# Side-chain swaps in a nanobody directed at a fungal CID domain

## The starting interface

The target was a CID domain-containing protein from Dothideomycetes, possibly a single domain of it, and the binder was a 125-residue nanobody.

Target sequence: MAFTEDSLKAKLSSLNETQEAISTVGQWILFHRRHAERIAQVWIQRMRESTPSKKLVLIYLANEITQTSKMRKKEEFLRAFEPILADATQIAYKGSPADTQNKIRRVVEVWRQRNIFNPAVQQEVREEA

Starting design: DVQLVESGGGLVQPGGSLRLSCAASGRTIRNDTVGWFRQAPGKEREFVVAINWLDFTKDAVSLEGRFTISRDNAKNTVYLQINSLRPEDTAVYYCASGLGLVTLIPTDPSSYDYWGQGTLVTVSS

Backbone model:
């Protein structure tokens, strides 16, 4: 399926907290890694516009994309998310209830343990959660 | 070193239930995907059920929901509840652990890094 920004926005709007939704949207995004920078910019804009529960789901989506990219040794999404990830983490964390904050911290800790992002970004992200 | 130790196997009658345990040491498994596999005599090792670190679960459809996984992070232990046991469930049951992805729970044994020695479940015919 061809990439358009409108298709991405529609998929982000349909996203929910189920494993199936996150995996389906994540695989479609991963197929379009040549558009990684544009995808990351649309993703963080949606983060800014979303409810706290949707922000957590967007964090899970970023996790799916970046951990899969790390495993496959494809750097496009890692490079695209690294410059925005601290800001996105702060946005998701600051407006969320405690249960959601705990889930965000768990994701951030797993990113650190698995060395998903470069050390400077890992430290910056950890400070925001 | 990482060790996974299964326990709870034994001889049961058809229709019965068993709870298997997988106790981990040398590594905290709360951030892992932990799965159960089984191997019947003369058969290949097959996926049964797994749970990832965000508590998403996946089970083998052919097992009709009779196998349920749970995790106790305080005890660093994963459980397999097996209900409505059938003679064809006779197998050695293995616990396996790997980092896994958030959403994709792998069913291929090669995706798991650590393995227990197994516990035998025998269902009398």
């Amino acid at each position: 399926m061809a990439f358009t920004e409108d298709s991405l926005k529609a998929k982000l709007s349909s996203l929910n907290e189920t494993q199936e939704a996150i995996s389906t949207v994540g695989q479609w995004i991963l197929f379009h890694r040549r558009h990684a920078e544009r995808i990351a910019q649309v993703w963080i804009q949606r983060m800014r516009e979303s409810t706290p529960s949707k922000k957590l789901v967007l964090i899970y989506l970023a996790n799916e994309i970046t951990q899969t990219s790390k495993m496959r040794k494809k750097e496009e999404f890692l490079r695209a998310f690294e410059p925005i990830l601290a800001d996105a983490t702060q946005i998701a964390y600051k407006g969320s209830p405690a249960d959601t904050q705990n889930k965000i911290r768990r994701v951030v800790e797993v990113w650190r343990q698995r060395n998903i992002f470069n050390p400077a970004v890992q430290q910056e992200v950890r400070e925001e959660a | 070193d990482v060790q996974l130790v299964e326990s709870g196997g034994g001889l049961v009658q058809p229709g019965g239930s068993l709870r298997l345990s997988c106790a981990a040491s040398g590594r905290t498994i709360r951030n892992d995907t932990v799965g159960w596999f089984r191997q019947a005599p003369g058969k290949e090792r097959e996926f049964v059920v797994a749970i990832n670190w965000l508590d998403f679960t996946k089970d083998a459809v052919s097992l009709e929901g009779r196998f349920t996984i749970s995790r106790d992070n305080a005890k660093n232990t994963v459980y397999l509840q097996i209900n409505s046991l059938r003679p064809e469930d006779t197998a050695v049951y293995y616990c396996a652990s790997g980092l896994g992805l958030v959403t994709l729970i792998p069913t291929d044994p090669s995706s798991y890094d650590y393995w227990g020695q197994g516990t035998l479940v025998t269902v009398s015919s």

All structures, gains and losses described here are computational estimates, not measurements. Numbering is sequential along each chain and follows no antibody scheme. Residues belong to the binder unless labelled as the target's.

The starting design lay across a largely helical surface. CDR1 met target R106, V110, Q113 and R114. CDR2 covered target Y60, N63, V107 and V110 and reached Q19, while CDR3 touched target I22, E64, M71 and R114. Each step was compared with the parent, the best design up to that point.

## CDR2 and CDR3 against the target helices

The first step was W53E/L104K. W53 had packed against target N63, V107 and V110, with a backbone hydrogen bond to R106, while L104 had no stable contact. The pair was predicted to diminish binding. No reliable pose emerged, plausibly because a charged glutamate suits two valines poorly.

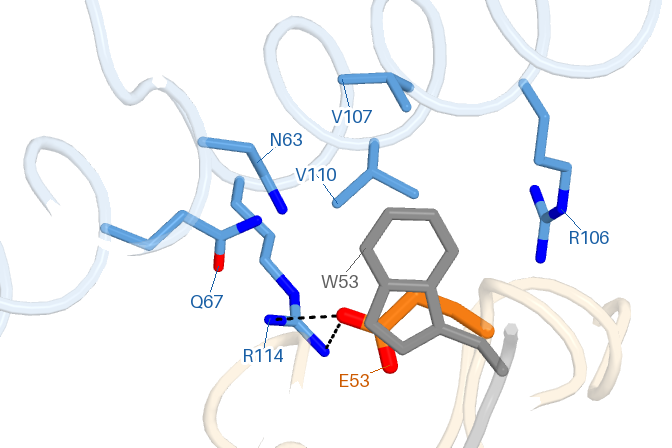
W53E near target R106, V107 and V110, with the old side chain gray, the new one orange and target residues blue. The close-ups each come from a single predicted structure, whose polar contacts are dashed; the text goes by what most predictions agree on, which may be fewer bonds.

L54Y/G100Q/V102Y came next. L54 had rested on target Y60, the G100 backbone had bonded to target R114, and V102 had grazed target N63, E64 and Q67. In a word, the prediction was worse, and by a wide margin. The variant could not be placed with confidence, and three larger side chains may have crowded the interface.

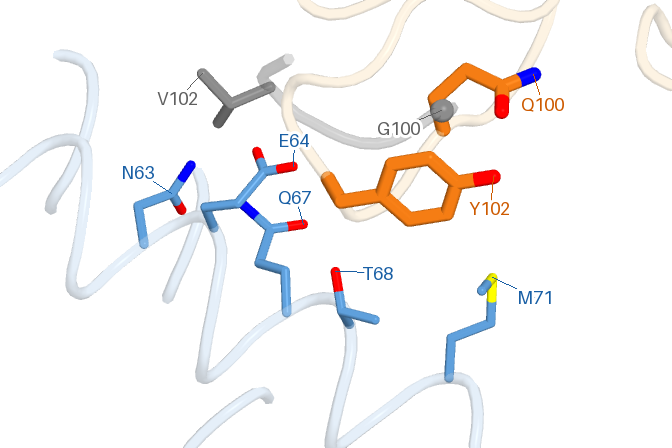
V102Y and G100Q near target N63, E64 and Q67.

R30Q/L54F replaced the leucine on target Y60 and an arginine that bonded through its backbone to target R106, close to that residue's like charge. Its modelled binding was judged worse. The pose was uncertain, so any relief of repulsion could not be separated from the cost of a bulkier residue 54.

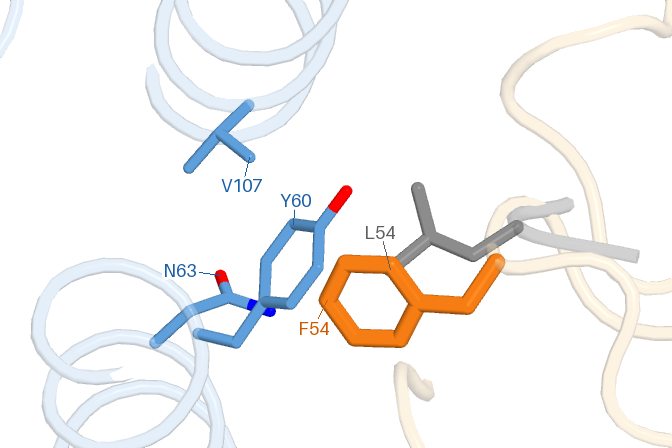
L54F beside target Y60, N63 and V107.

L54F/G100L/L101I again altered the contacts with target Y60 and R114, along with the packing of L101 on target M71. Engagement was expected to be impaired. No dependable pose was found. Glycine permits backbone shapes that leucine disfavors, which may have mattered.

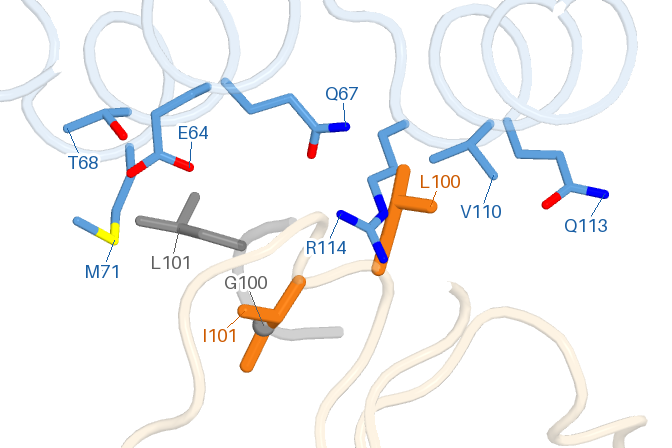
G100L and L101I near target M71 and R114, with the variant laid onto the earlier design's pose.

L54F/F56H/T103N changed the residues lying on target Y60, Q19 and I22, respectively. T103 had also hydrogen-bonded to target E64 through both backbone and side chain. For predicted binding, the combination was very harmful. Its placement was unresolved, but the more polar histidine and asparagine probably packed less well. The starting design remained the parent.

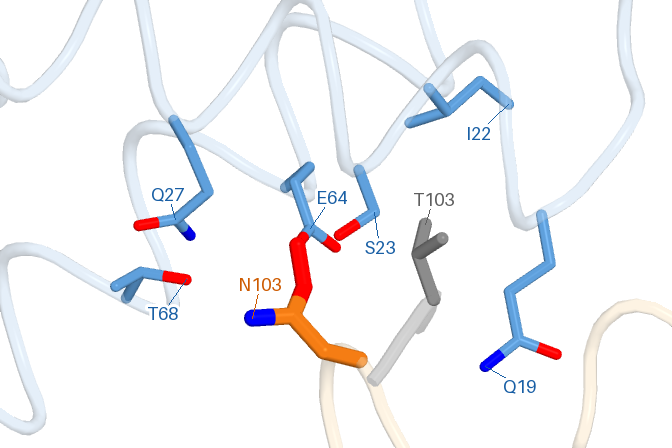
T103N near target Q19, I22 and E64.

## CDR3 and CDR2 from target R114 to Q19

L99Q/L101P replaced two leucines, the first bonded through its backbone to target R114 and the second resting on target M71. The pair was predicted to improve binding and became the parent. Q99 packed on target R114, P101 made no lasting contact, and N31 gained a hydrogen bond to target R106. Proline may have stiffened CDR3 in a useful shape, although neither swap was tested alone.

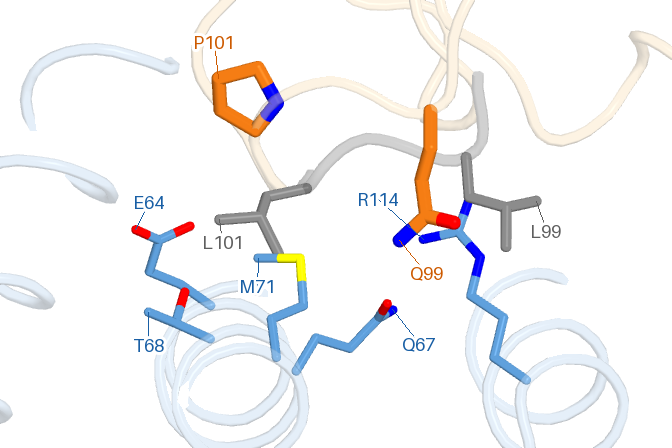
L101P and L99Q near target M71 and R114.

W53L/Q99R/L104K followed. In the new parent, W53 covered target N63, V107 and V110, Q99 lay on target R114, and L104 touched target Q19, E20 and S23. The computed verdict was worse. L53 kept only target V110 as a packing partner, adding a backbone bond to R106, and K104 kept only target S23. R99 packed on and bonded to target R114 but brought a like charge beside it. Repulsion and thinner packing were both plausible costs.

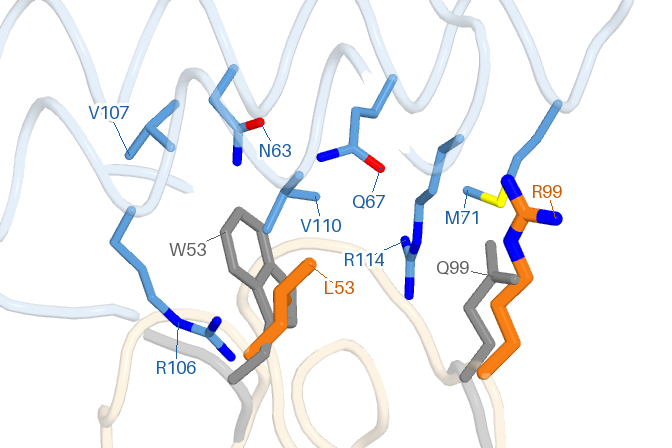
W53L and Q99R near target V107, V110 and R114.

W53E/F56I/V102Q removed the tryptophan from the target valines, the phenylalanine from target Q19, I22 and Y60, and the valine from target N63, E64 and Q67. Modelled binding was judged far worse. No trustworthy pose remained, consistent with the loss of two aromatic packing surfaces.

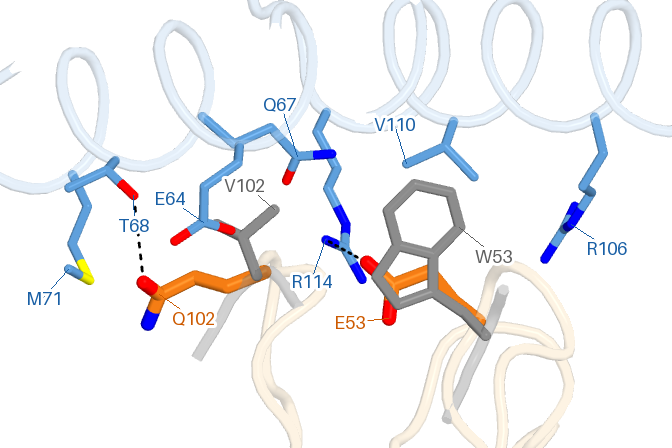
W53E and V102Q near target E64, Q67 and V110.

F56S/T103D changed two residues that both packed on target Q19 and I22, with T103 also bonded to target E64. Engagement was expected to be severely impaired. The model settled on no clear arrangement. Serine offers little packing surface, and aspartate would probably be repelled by target E64.

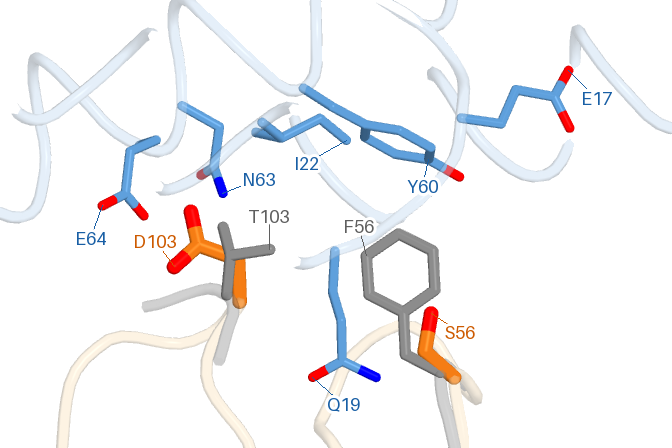
T103D and F56S near target I22, Y60 and E64, with the variant laid onto the earlier design's pose.

## CDR1 beside target R106 and R114

R30F/N31D/T103H altered the arginine beside target R106, the asparagine bonded to target R106, Q113 and R114, and the threonine on target E64. For predicted binding, the set was very harmful. Yet F30 packed on target R106, E109 and V110, D31 formed a salt bridge with target R114, and H103 bonded to target Q19 and E64. The losses may have counted for more: residue 31 gave up its bonds to target R106 and Q113, and T57 and I105 lost backbone bonds to target Q19.

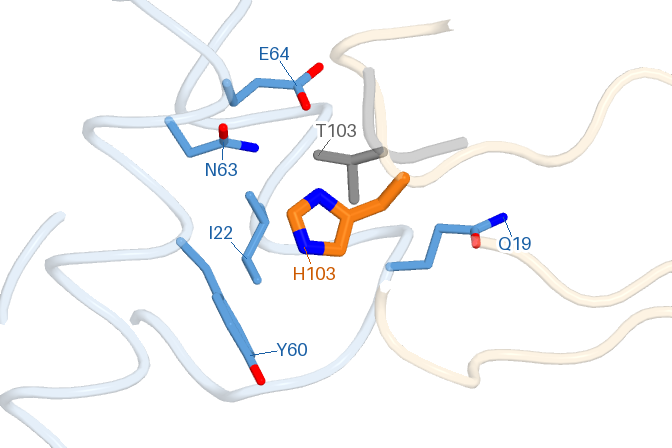
T103H among target Q19, I22, Y60 and E64.

N31T/F56V/L104I put β-branched side chains in place of the same asparagine and of two residues packing around target Q19. It was predicted to diminish binding sharply. The pose was unreliable, and shorter side chains at 31 and 56 may have failed to reach their partners.

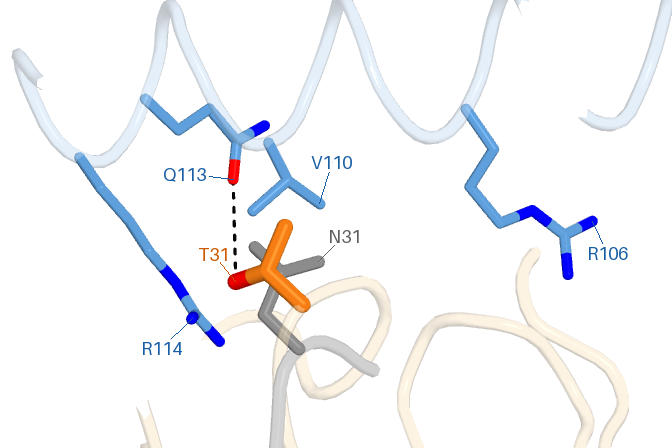
N31T near target R106, Q113 and R114.

R30L/T107P exchanged the arginine near target R106 and a CDR3 threonine with no persistent contact. In a word, the prediction was better, and both swaps were carried forward. L30 only brushed target R106, and P107 stayed clear of the target. Removing a like charge and stiffening the loop were possible explanations, but neither was isolated.

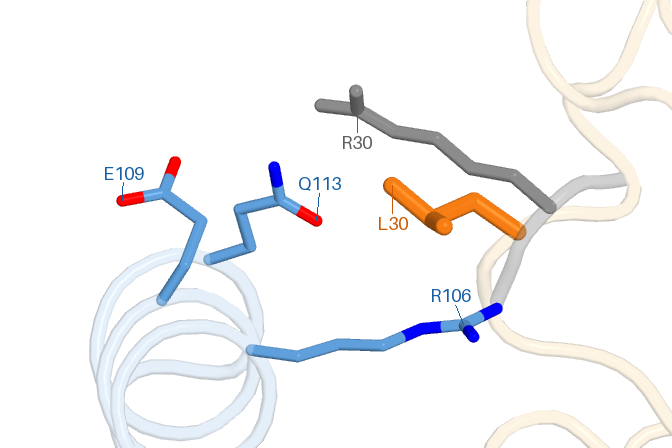
R30L near target R106, E109 and Q113.

## Loop flanks and the patch around target Q19 and Y60

D55W/V102H/I105H involved D55, which had no regular partner, V102 on target N63, E64 and Q67, and I105, which packed on and backbone-bonded to target Q19. Modelled binding was judged far worse. No credible pose was obtained. As with tyrosine and glutamine earlier, histidine may have been too large at 102.

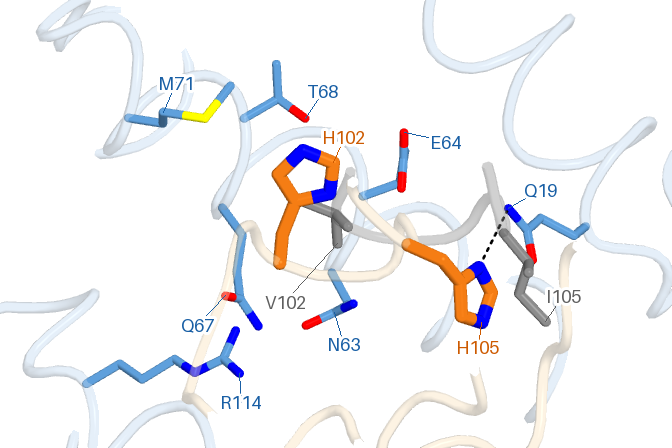
V102H and I105H near target Q19, E64 and Q67.

T33V/W53F/D108S changed the tryptophan on target N63, V107 and V110 and two residues without stable contacts. Engagement was expected to be enhanced, and this variant became the parent. F53 packed on target V110 and bonded through its backbone to R106, while L54 gained a backbone bond to target Y60. V33 and S108 remained out of contact. The smaller ring may have let CDR2 settle, though the other swaps could have contributed.

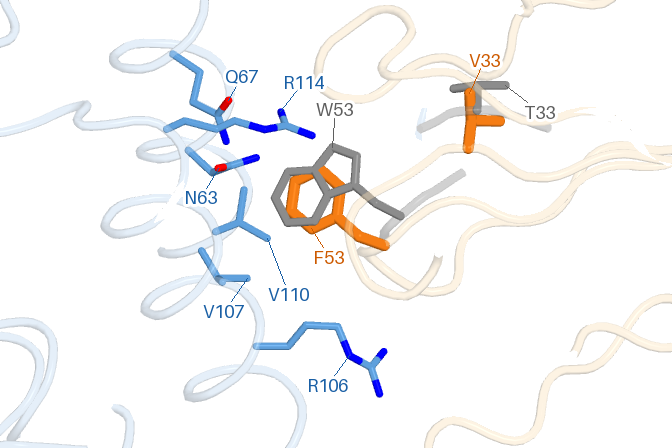
W53F and T33V with target R106, V107 and V110.

N52D/S108D/D113K altered the charge of three residues, none in steady contact with the target. For predicted binding, it was very harmful. Only D52 reached the target, grazing Q19. L54 lost its backbone bond to target Y60, and F56 lost its packing on target E17 and Y60, suggesting an indirect disturbance of CDR2.

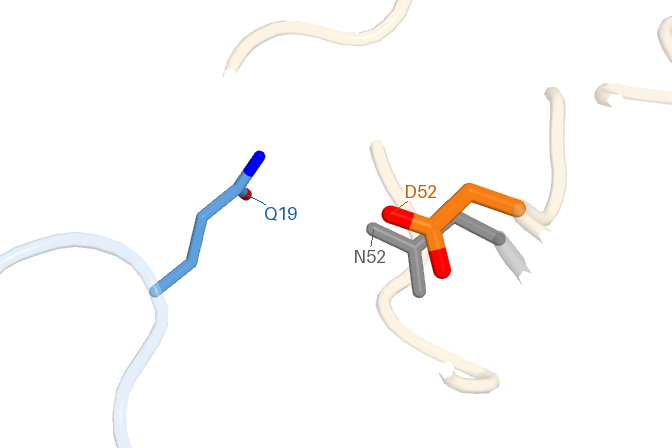
N52D beside target Q19.

L30R/F56R restored the arginine where L30 had skimmed target R106, and replaced a ring spanning target E17, T18, Q19, I22 and Y60. It was predicted to diminish binding greatly. No convincing pose was found. Because earlier parents had accommodated R30, losing the ring was the likelier main cause.

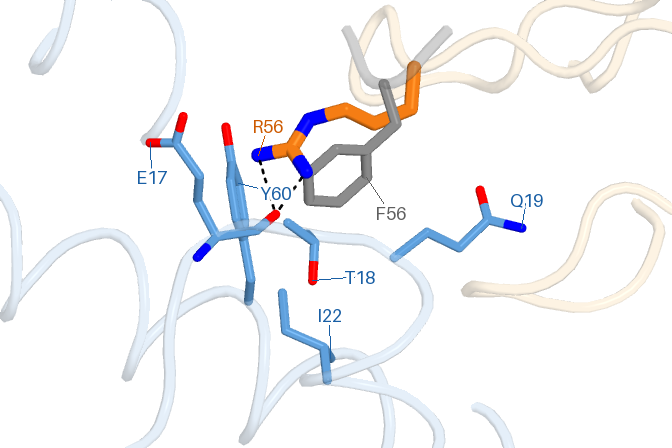
F56R near target E17, T18, Q19, I22 and Y60.

## The complete interface

The best design carried R30L/T33V/W53F/L99Q/L101P/T107P/D108S. It had a confidently modelled interface and was predicted to bind far better than the starting design.

Final design: DVQLVESGGGLVQPGGSLRLSCAASGRTILNDVVGWFRQAPGKEREFVVAINFLDFTKDAVSLEGRFTISRDNAKNTVYLQINSLRPEDTAVYYCASGQGPVTLIPPSPSSYDYWGQGTLVTVSS

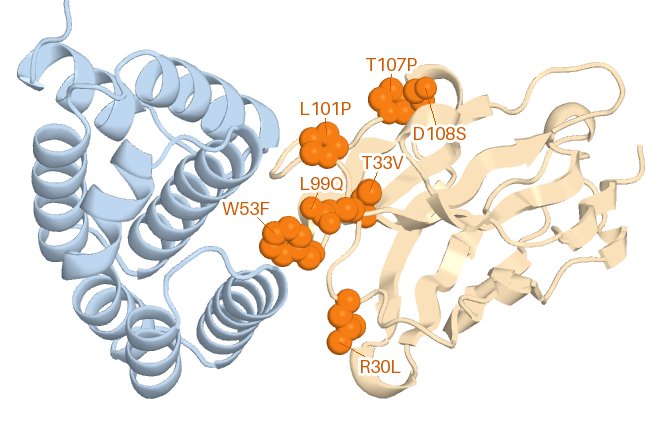
The final complex, with the target pale blue, the binder pale orange and side chains that differ from the start as orange spheres.

Every step combined swaps, so preferences at single positions were inferred. The predictions favored phenylalanine at 56, spread over target E17 to Q19, I22 and Y60, and a small hydroxyl-bearing threonine at 103, packed on target I22 and bonded to E64. Every variant replacing either fared far worse, as did those enlarging V102 against target N63, E64 and Q67.

They also favored an aromatic ring at 53 on target V110, leucine at 54 on target Y60, and asparagine at 31 bonded to target Q113 and R114. Nonpolar L104 and the backbones of T57 and I105 held target Q19, while D55 formed a salt bridge with target R106. Neutral L30 and Q99 suited the two target arginines, and prolines at 101 and 107 accompanied gains.

The predictions argued against positive charge beside target R106 or R114, negative charge at 53 or 103, aromatic bulk at 54, a large side chain in place of G100, and changes that loosen the backbone bonds to target Q19 and Y60.